Designing a nanobody against a DUF4404 family protein

How does a binder grip a helical surface that mixes charged and greasy side chains? This site on a DUF4404 family protein from Fuerstiella marisgermanici places arginines, a lysine and a glutamate among leucines and alanines, so a nanobody must cover nonpolar patches while accommodating both signs of charge.

Target sequence: MPREELRNTLASLHETLSGTDDVDPETRELLKSVTSDIERILADEESATEVGDSLTERIEDSMRAFKVSHPIIGGLLQRLSDGLANMGI

Starting nanobody: QVQLVESGGGLVRTGGSLRLSCAASGSIFGLSVFKWYRQAPGLQREWIATIYSSGIVDYASSVEGRFTGSRENEETVYLYLNNLEPEDTAVYYCEVFLVLTSETYWGQGTQVTVSS

Folding the sequences together gives this model.
């Protein structure tokens, strides 16, 4: 169940970001990095141990960037953080 | 259902270059992760590169600096093979992982032959 929830949340984030035009380039690149690391975890379980604290910190940075301006994106990032924590990451 | 078709393989001399393509013929909804592998006769399949949905690419150390992966869109990726050597001779395969459904599909492979 945790991996399925992580997949669904990442897909929702991707869809929401595709419809969002007012994200600055630096924040968009940060989210691309987060997305790729989660995809790495989902596609190859051995990679999960290699992305640990760096991924968590980047998700937290992204949440701060979106918390007020795009609450839906912020909420999705919180769910990603919770999902990773439930997987021991 | 997704079908992958690799293309662009062929015979090339040492030091030469090729561009391999991998194209999906079915609908891909959402995020997809492509991987390139190769297999020489009598050897195990070797991971070469992973191309994430964003276009970020991870490479195996054996090809880093010589091969470049890129992504055109959700259904198509490339692998640029530069400074080819005879040990790069192999069948090159692509694989796609569909994030939403957790499904994996493979192509049939394209032959790359590097002559001395």
């Amino acid at each position: 169940m945790p991996r399925e929830e992580l997949r669904n949340t990442l897909a929702s984030l991707h869809e929401t970001l595709s419809g969002t035009d007012d994200v600055d380039p630096e924040t968009r690149e940060l989210l691309k990095s987060v997305t790729s690391d989660i995809e790495r975890i989902l596609a190859d379980e051995e990679s999960a141990t290699e992305v640990g604290d760096s991924l968590t910190e980047r998700i937290e940075d992204s949440m701060r960037a979106f918390k007020v301006s795009h609450p839906i994106i912020g909420g999705l990032l919180q769910r990603l953080s919770d999902g990773l924590a439930n997987m021991g990451i | 259902q997704v079908q992958l078709v690799e293309s662009g393989g062929g015979l090339v001399r040492t030091g030469g270059s090729l561009r391999l393509s991998c194209a999906a013929s079915g609908s891909i909804f959402g995020l997809s992760v492509f991987k390139w592998y190769r297999q020489a006769p009598g050897l195990q399949r070797e991971w070469i590169a992973t191309i994430y949905s964003s276009g970020i690419v991870d490479y195996a150390s054996s090809v880093e600096g010589r091969f470049t992966g890129s992504r055109e869109n959700e259904e198509t990726v490339y692998l640029y093979l530069n400074n080819l050597e005879p040990e790069d001779t192999a069948v090159y395969y692509c694989e796609v992982f569909l994030v939403l459904t957790s499904e994996t599909y493979w192509g049939q492979g394209t032959q790359v032959t590097v002559s001395s």

Numbering runs sequentially along each chain, not by an antibody scheme. All structures, and all verdicts on whether an edit helps or harms binding, come from computation rather than measurement.

At the start, the nanobody's CDR1 loop meets target L10, H14, T35 and E39. CDR2 lies along target K32, S36, E39 and R40, and CDR3 reaches target R7, L42 and A43. Each design is made from the parent, the best design so far, and compared with it. Edits are always in the binder.

1. What happens when F97I replaces an aromatic ring in CDR3 with a branched aliphatic group? The edit is predicted to be severely damaging. F97 rests against target L42 and A43, whereas the I97 design has no reliable docked structure. Hydrophobicity alone seems insufficient here, and the ring's reach or flat face may be needed.

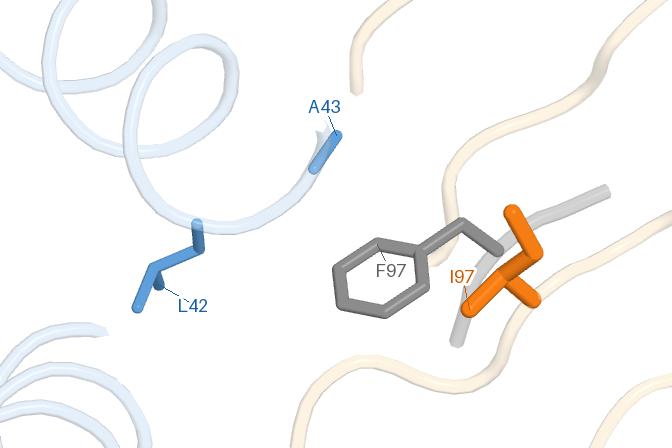
F97I is shown near target L42 and A43, with the old side chain gray, the new one orange and target residues blue. Dashes in these pictures mark polar contacts in a single prediction; the discussion ignores those that don't recur across predictions.

2. How does F97Y, which adds a hydroxyl to that ring, compare? It is predicted to be tolerated, with little change in binding. Y97 covers target L42 and A43 as phenylalanine does, which suggests that the ring does the work. With no clear gain, the starting design remains the parent.

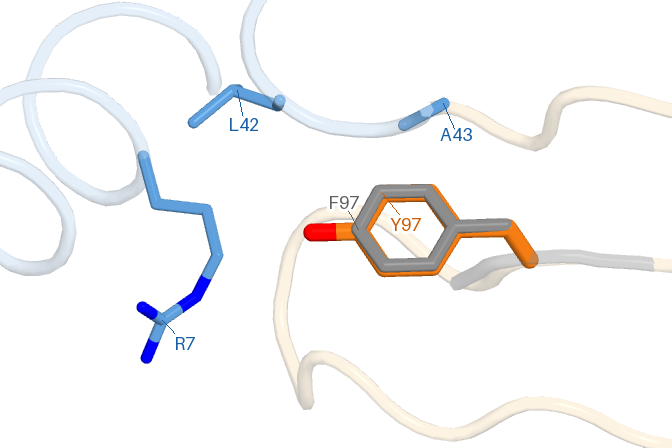
F97Y is shown with target R7, L42 and A43.

3. What does L31G/V99P do, with an edit each in CDR1 and CDR3? The pair is expected to reduce affinity sharply. In the parent, L31 contacts target L10, H14 and T35, while V99 lies against target R7 and hydrogen-bonds to it through the backbone. The edited design cannot be placed with confidence. Glycine removes a side chain and proline constrains the backbone, and either could be responsible.

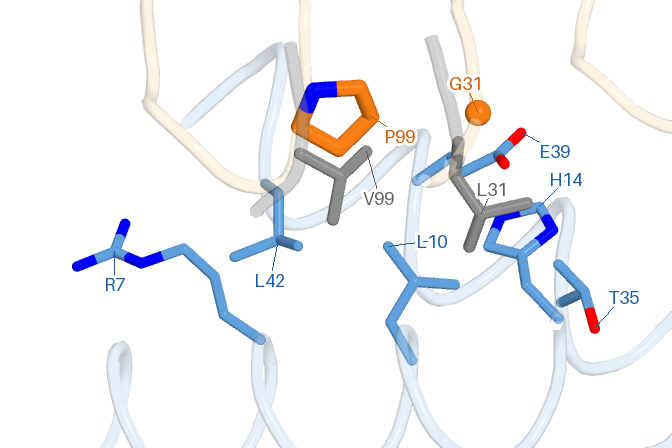
L31G/V99P is shown with target R7, L10, H14, T35, E39 and L42.

4. What follows from S102R in CDR3? This design is predicted to bind far worse. The small S102 sits against target R7, and with arginine there no convincing complex emerges. A long, positive side chain beside another arginine plausibly brings both repulsion and crowding.

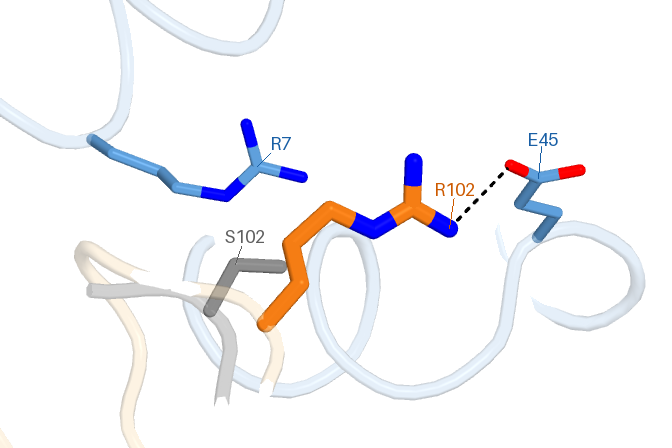
S102R is shown with target R7 and E45.

5. How does CDR1 respond to L31P? The edit is predicted to be advantageous. P31 keeps leucine's contact with target H14 and exchanges L10 and T35 for A11. Elsewhere, framework E74 gains a hydrogen bond to target H14, I56 reaches target K32, and S102 now hydrogen-bonds to target R7 instead of simply resting on it. Y52 loses its hydrogen bond to target R40. Proline may stiffen the loop in a shape that seats the whole nanobody more favorably. The L31P design becomes the parent.

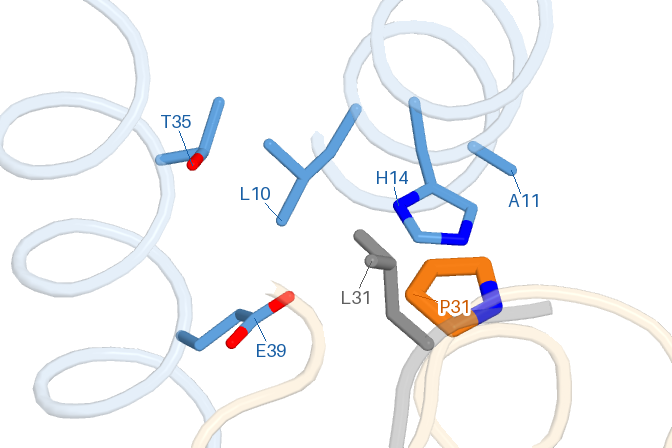
L31P is shown with target L10, A11, H14, T35 and E39.

6. What is the effect of F97W/S102N, both in CDR3? Together they are expected to enhance affinity. W97 keeps target L42 and contacts E39 in place of A43, while N102 leans on target R7 where serine made a hydrogen bond. At target S36, I56 gains contact and S54 loses a hydrogen bond. The broader ring may cover the helix better, but the gain cannot be assigned to either edit alone. Both are carried forward, making L31P/F97W/S102N the parent.

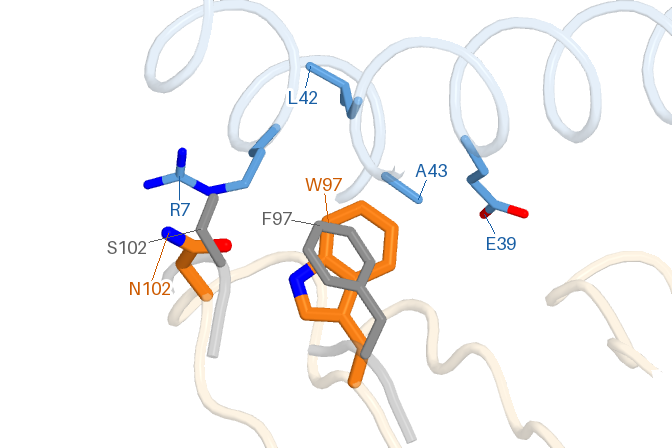
F97W/S102N is shown with target R7, E39, L42 and A43.

7. How does G30Q/S54R, enlarging small residues in CDR1 and CDR2, fare? It is predicted to be highly damaging. G30 only grazes target H14, and Q30 finds no lasting partner. S54 contacts target K32, whereas R54 spreads over H14, K32 and T35 and hydrogen-bonds to H14 and S18. It also approaches target R28, so repulsion may outweigh the new bonds, although Q30 could share the blame.

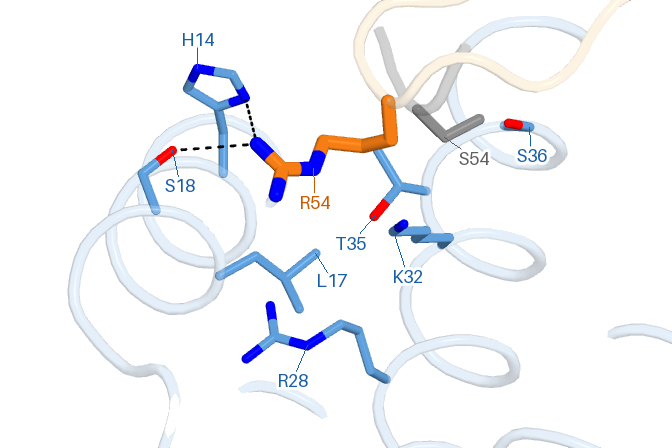
S54R is shown with target H14, L17, S18, R28, K32, T35 and S36.

8. What about D58E/N102R, which lengthens an acid in CDR2 and adds a base in CDR3? The design is predicted to bind worse. E58 preserves the salt bridge from D58 to target R40. R102 contacts target R7 as asparagine does, but brings like charges together. V99 also loses its backbone hydrogen bond to R7, and W97 its contact with target E39. Given design 4, arginine is the likelier culprit, though D58E is not tested alone.

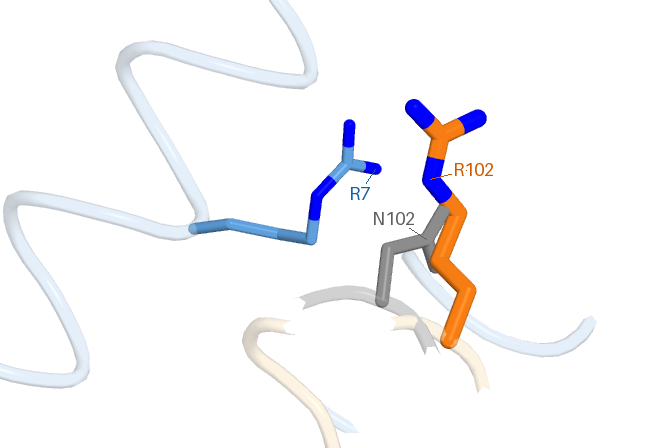
N102R is shown beside target R7.

9. What comes of Y52L/D58G in CDR2? A large loss of affinity is expected. In the parent, Y52 lies across target S36, E39 and R40, and D58 pairs with R40. The edited design yields no trustworthy binding arrangement. Losing the ring and the acid together probably strips support from this helix, but their separate costs are unknown.

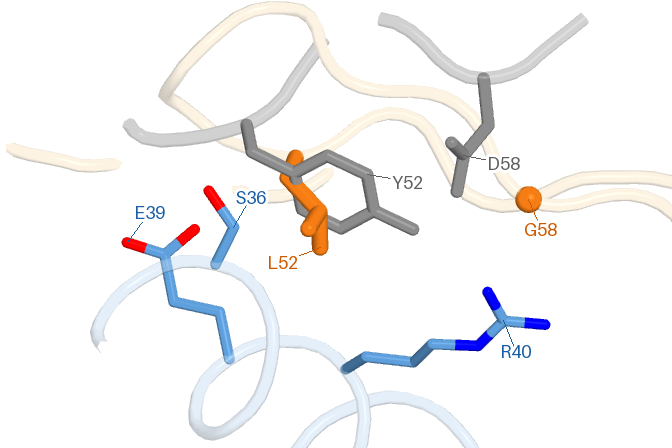
Y52L/D58G is shown with target S36, E39 and R40.

10. How does S54K perform as a single edit? It is predicted to reduce affinity. Serine touches only target K32, while lysine extends over H14, L17, K32 and T35 and hydrogen-bonds to S18. The added contacts do not explain the loss. Confining a long, positive side chain near target K32 may be costly, which would also fit design 7.

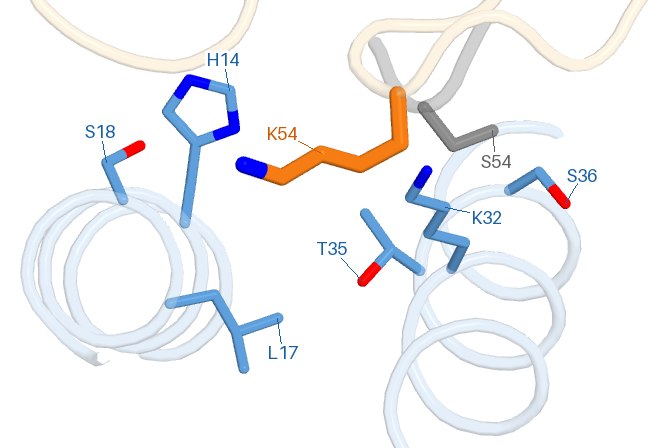
S54K is shown with target H14, L17, S18, K32, T35 and S36.

11. What does W97L/V99H do to CDR3? The design is predicted to bind much worse. W97 covers target E39 and L42, but L97 keeps no stable hold on the target. H99 gives up valine's packing and backbone hydrogen bond at target R7, instead contacting L10 and E39 and hydrogen-bonding to the latter. The new bond apparently cannot offset what is lost, though the share of each edit is unresolved.

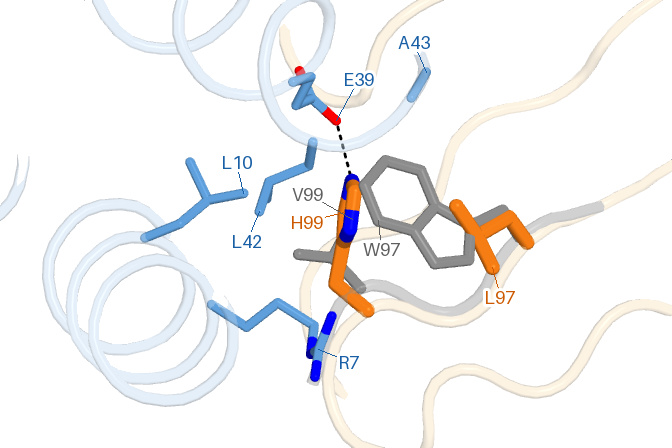
W97L/V99H is shown with target R7, L10, E39, L42 and A43.

12. What results from S54V/L100H, in CDR2 and CDR3? The pair is predicted to leave binding about the same. V54 keeps serine's contact with target K32 and adds T35. H100 keeps leucine's contact with target A11 and also touches and hydrogen-bonds to N8. Both positions seem to allow some variety, unless the effects cancel. Neither edit is carried forward.

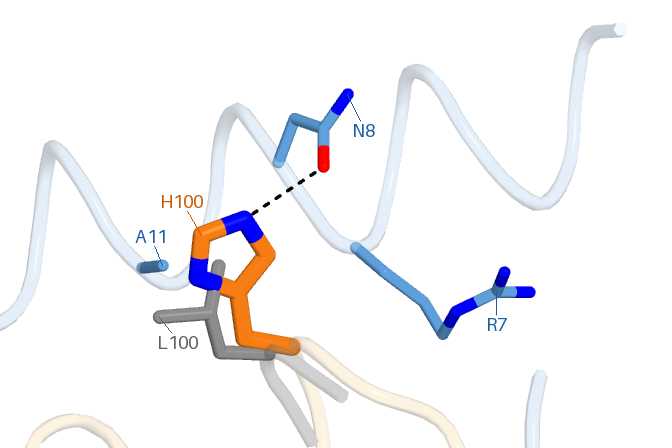
L100H is shown with target R7, N8 and A11.

13. How does P31V, a swap between small nonpolar residues, turn out? It is expected to reduce affinity. V31 touches target A11 and H14 just as proline does, so the contacts offer no explanation. Proline's restraint of the CDR1 backbone may be what valine lacks, consistent with its advantage over leucine.

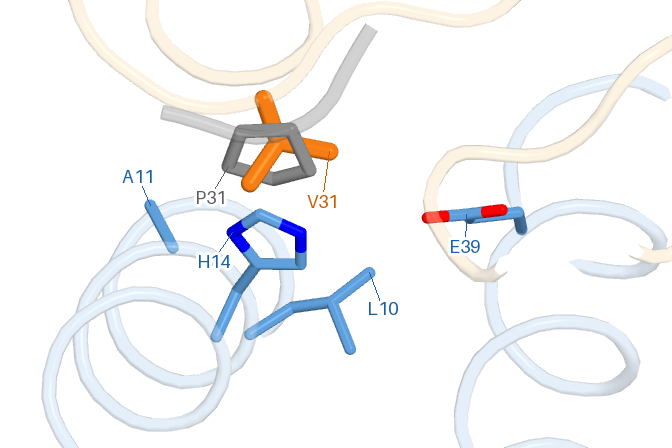
P31V is shown with target L10, A11, H14 and E39.

14. What happens with Y52D, an acid in place of the CDR2 ring? The edit is predicted to be very damaging. Tyrosine spans target S36, E39 and R40. Aspartate touches and hydrogen-bonds to S36 alone, and puts its negative charge near E39. I56 also loses contact with S36. Lost coverage and repulsion probably both contribute.

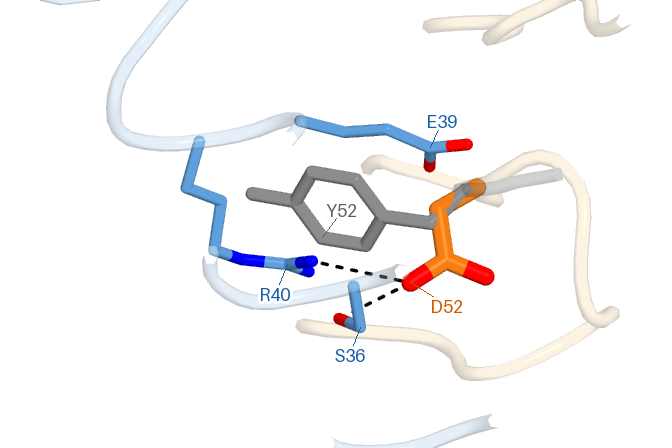
Y52D is shown with target S36, E39 and R40.

15. How does N102W affect the contact with target R7? This design is predicted to bind far worse. N102 fits against R7, but the tryptophan version has no dependable docked structure. Aromatic rings often stack well on arginine, so the result hints at limited room. Bulk could likewise have contributed in the R102 designs.

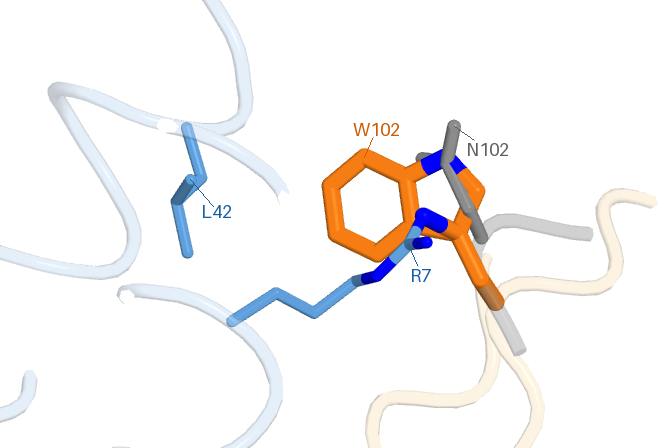
N102W is shown with target R7 and L42.

16. What does V99T, exchanging a methyl for a hydroxyl in CDR3, change? It is predicted to be damaging. T99 retains the backbone hydrogen bond to target R7 but loses valine's packing against it. Because the two side chains are similar in shape, valine's nonpolar surface is probably what matters.

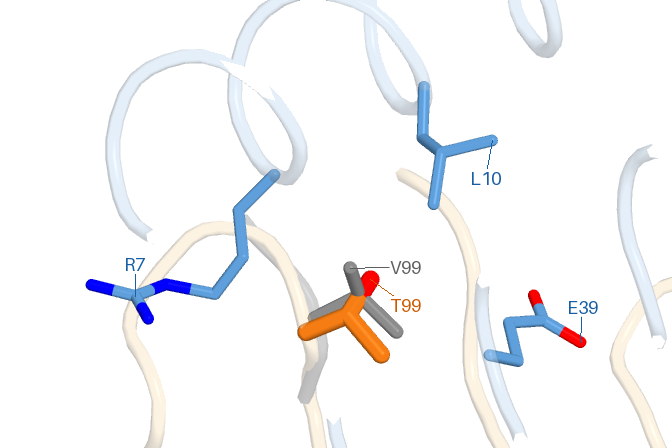
V99T is shown with target R7, L10 and E39.

17. How does P31F/I56A, enlarging a CDR1 residue and shrinking one in CDR2, compare? Affinity is expected to fall steeply. F31 contacts target L10, H14 and T35, as the original leucine did, and loses proline's contact with A11. A56 merely brushes target S36 and R40, where isoleucine presses on K32 and S36. E74 loses its hydrogen bond to target H14, and V99 its packing on target R7, though S54 regains its bond to target S36. Either edit may have unsettled the fit.

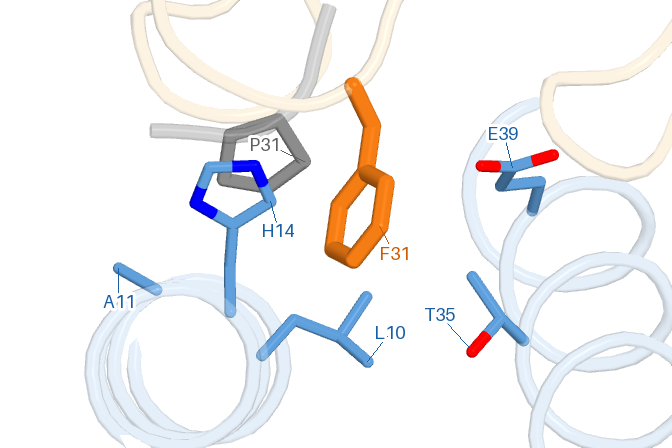
P31F is shown with target L10, A11, H14, T35 and E39.

18. What is the result of P31M/V99T? The design is predicted to bind much worse. M31 adds target L10 to proline's A11 and H14, and T99 again keeps only the backbone hydrogen bond to target R7. I56 loses contact with target K32, and L100 with target A11. The drop exceeds that for V99T alone, suggesting that methionine adds a cost despite its wider reach.

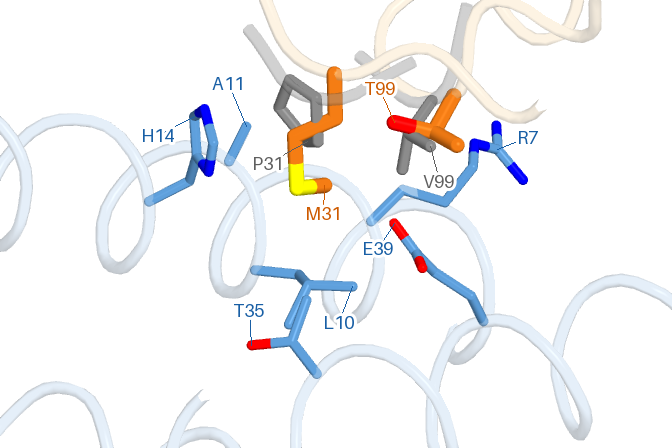
P31M/V99T is shown with target R7, L10, A11, H14, T35 and E39.

The best design overall is design 6, carrying L31P/F97W/S102N. It is predicted to bind far better than the starting nanobody, and its interface is modelled with confidence.

Final sequence: QVQLVESGGGLVRTGGSLRLSCAASGSIFGPSVFKWYRQAPGLQREWIATIYSSGIVDYASSVEGRFTGSRENEETVYLYLNNLEPEDTAVYYCEVWLVLTNETYWGQGTQVTVSS

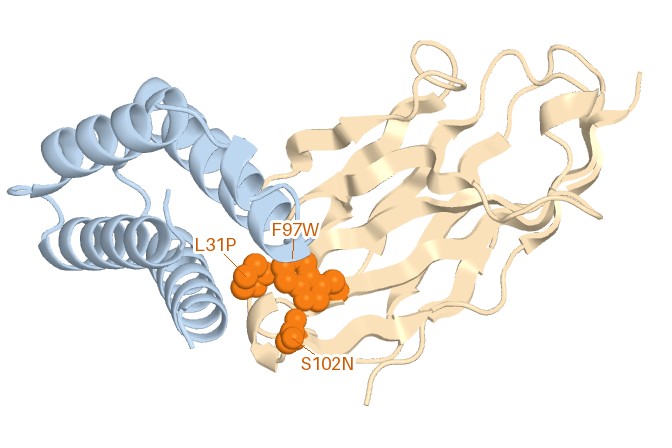
The final complex is shown with the target pale blue, the binder pale orange and the side chains changed by L31P/F97W/S102N as orange spheres.

What does this target want from a binder? Along one helix, the predictions favor an aromatic ring at binder position 97 against target L42, and tyrosine at 52 across target S36, E39 and R40. The modelled interface also retains an acid at 58 paired with target R40, I56 against target K32 and S36, and V33 and S53 at target E39, although none of these is tested alone.

Along the other helix, the predictions favor proline at binder position 31 over target A11 and H14, with framework E74 hydrogen-bonding to H14. Target R7 is best served by nonpolar valine at 99 and a small, neutral residue at 102. Positions 54 and 100 appear more forgiving.

The predictions disfavor long, positive side chains at 54 and 102, bulk at 102, an acid at 52, and aliphatic replacements for the ring at 97. Extra contacts alone are a poor guide, since several designs that add them are predicted to bind worse.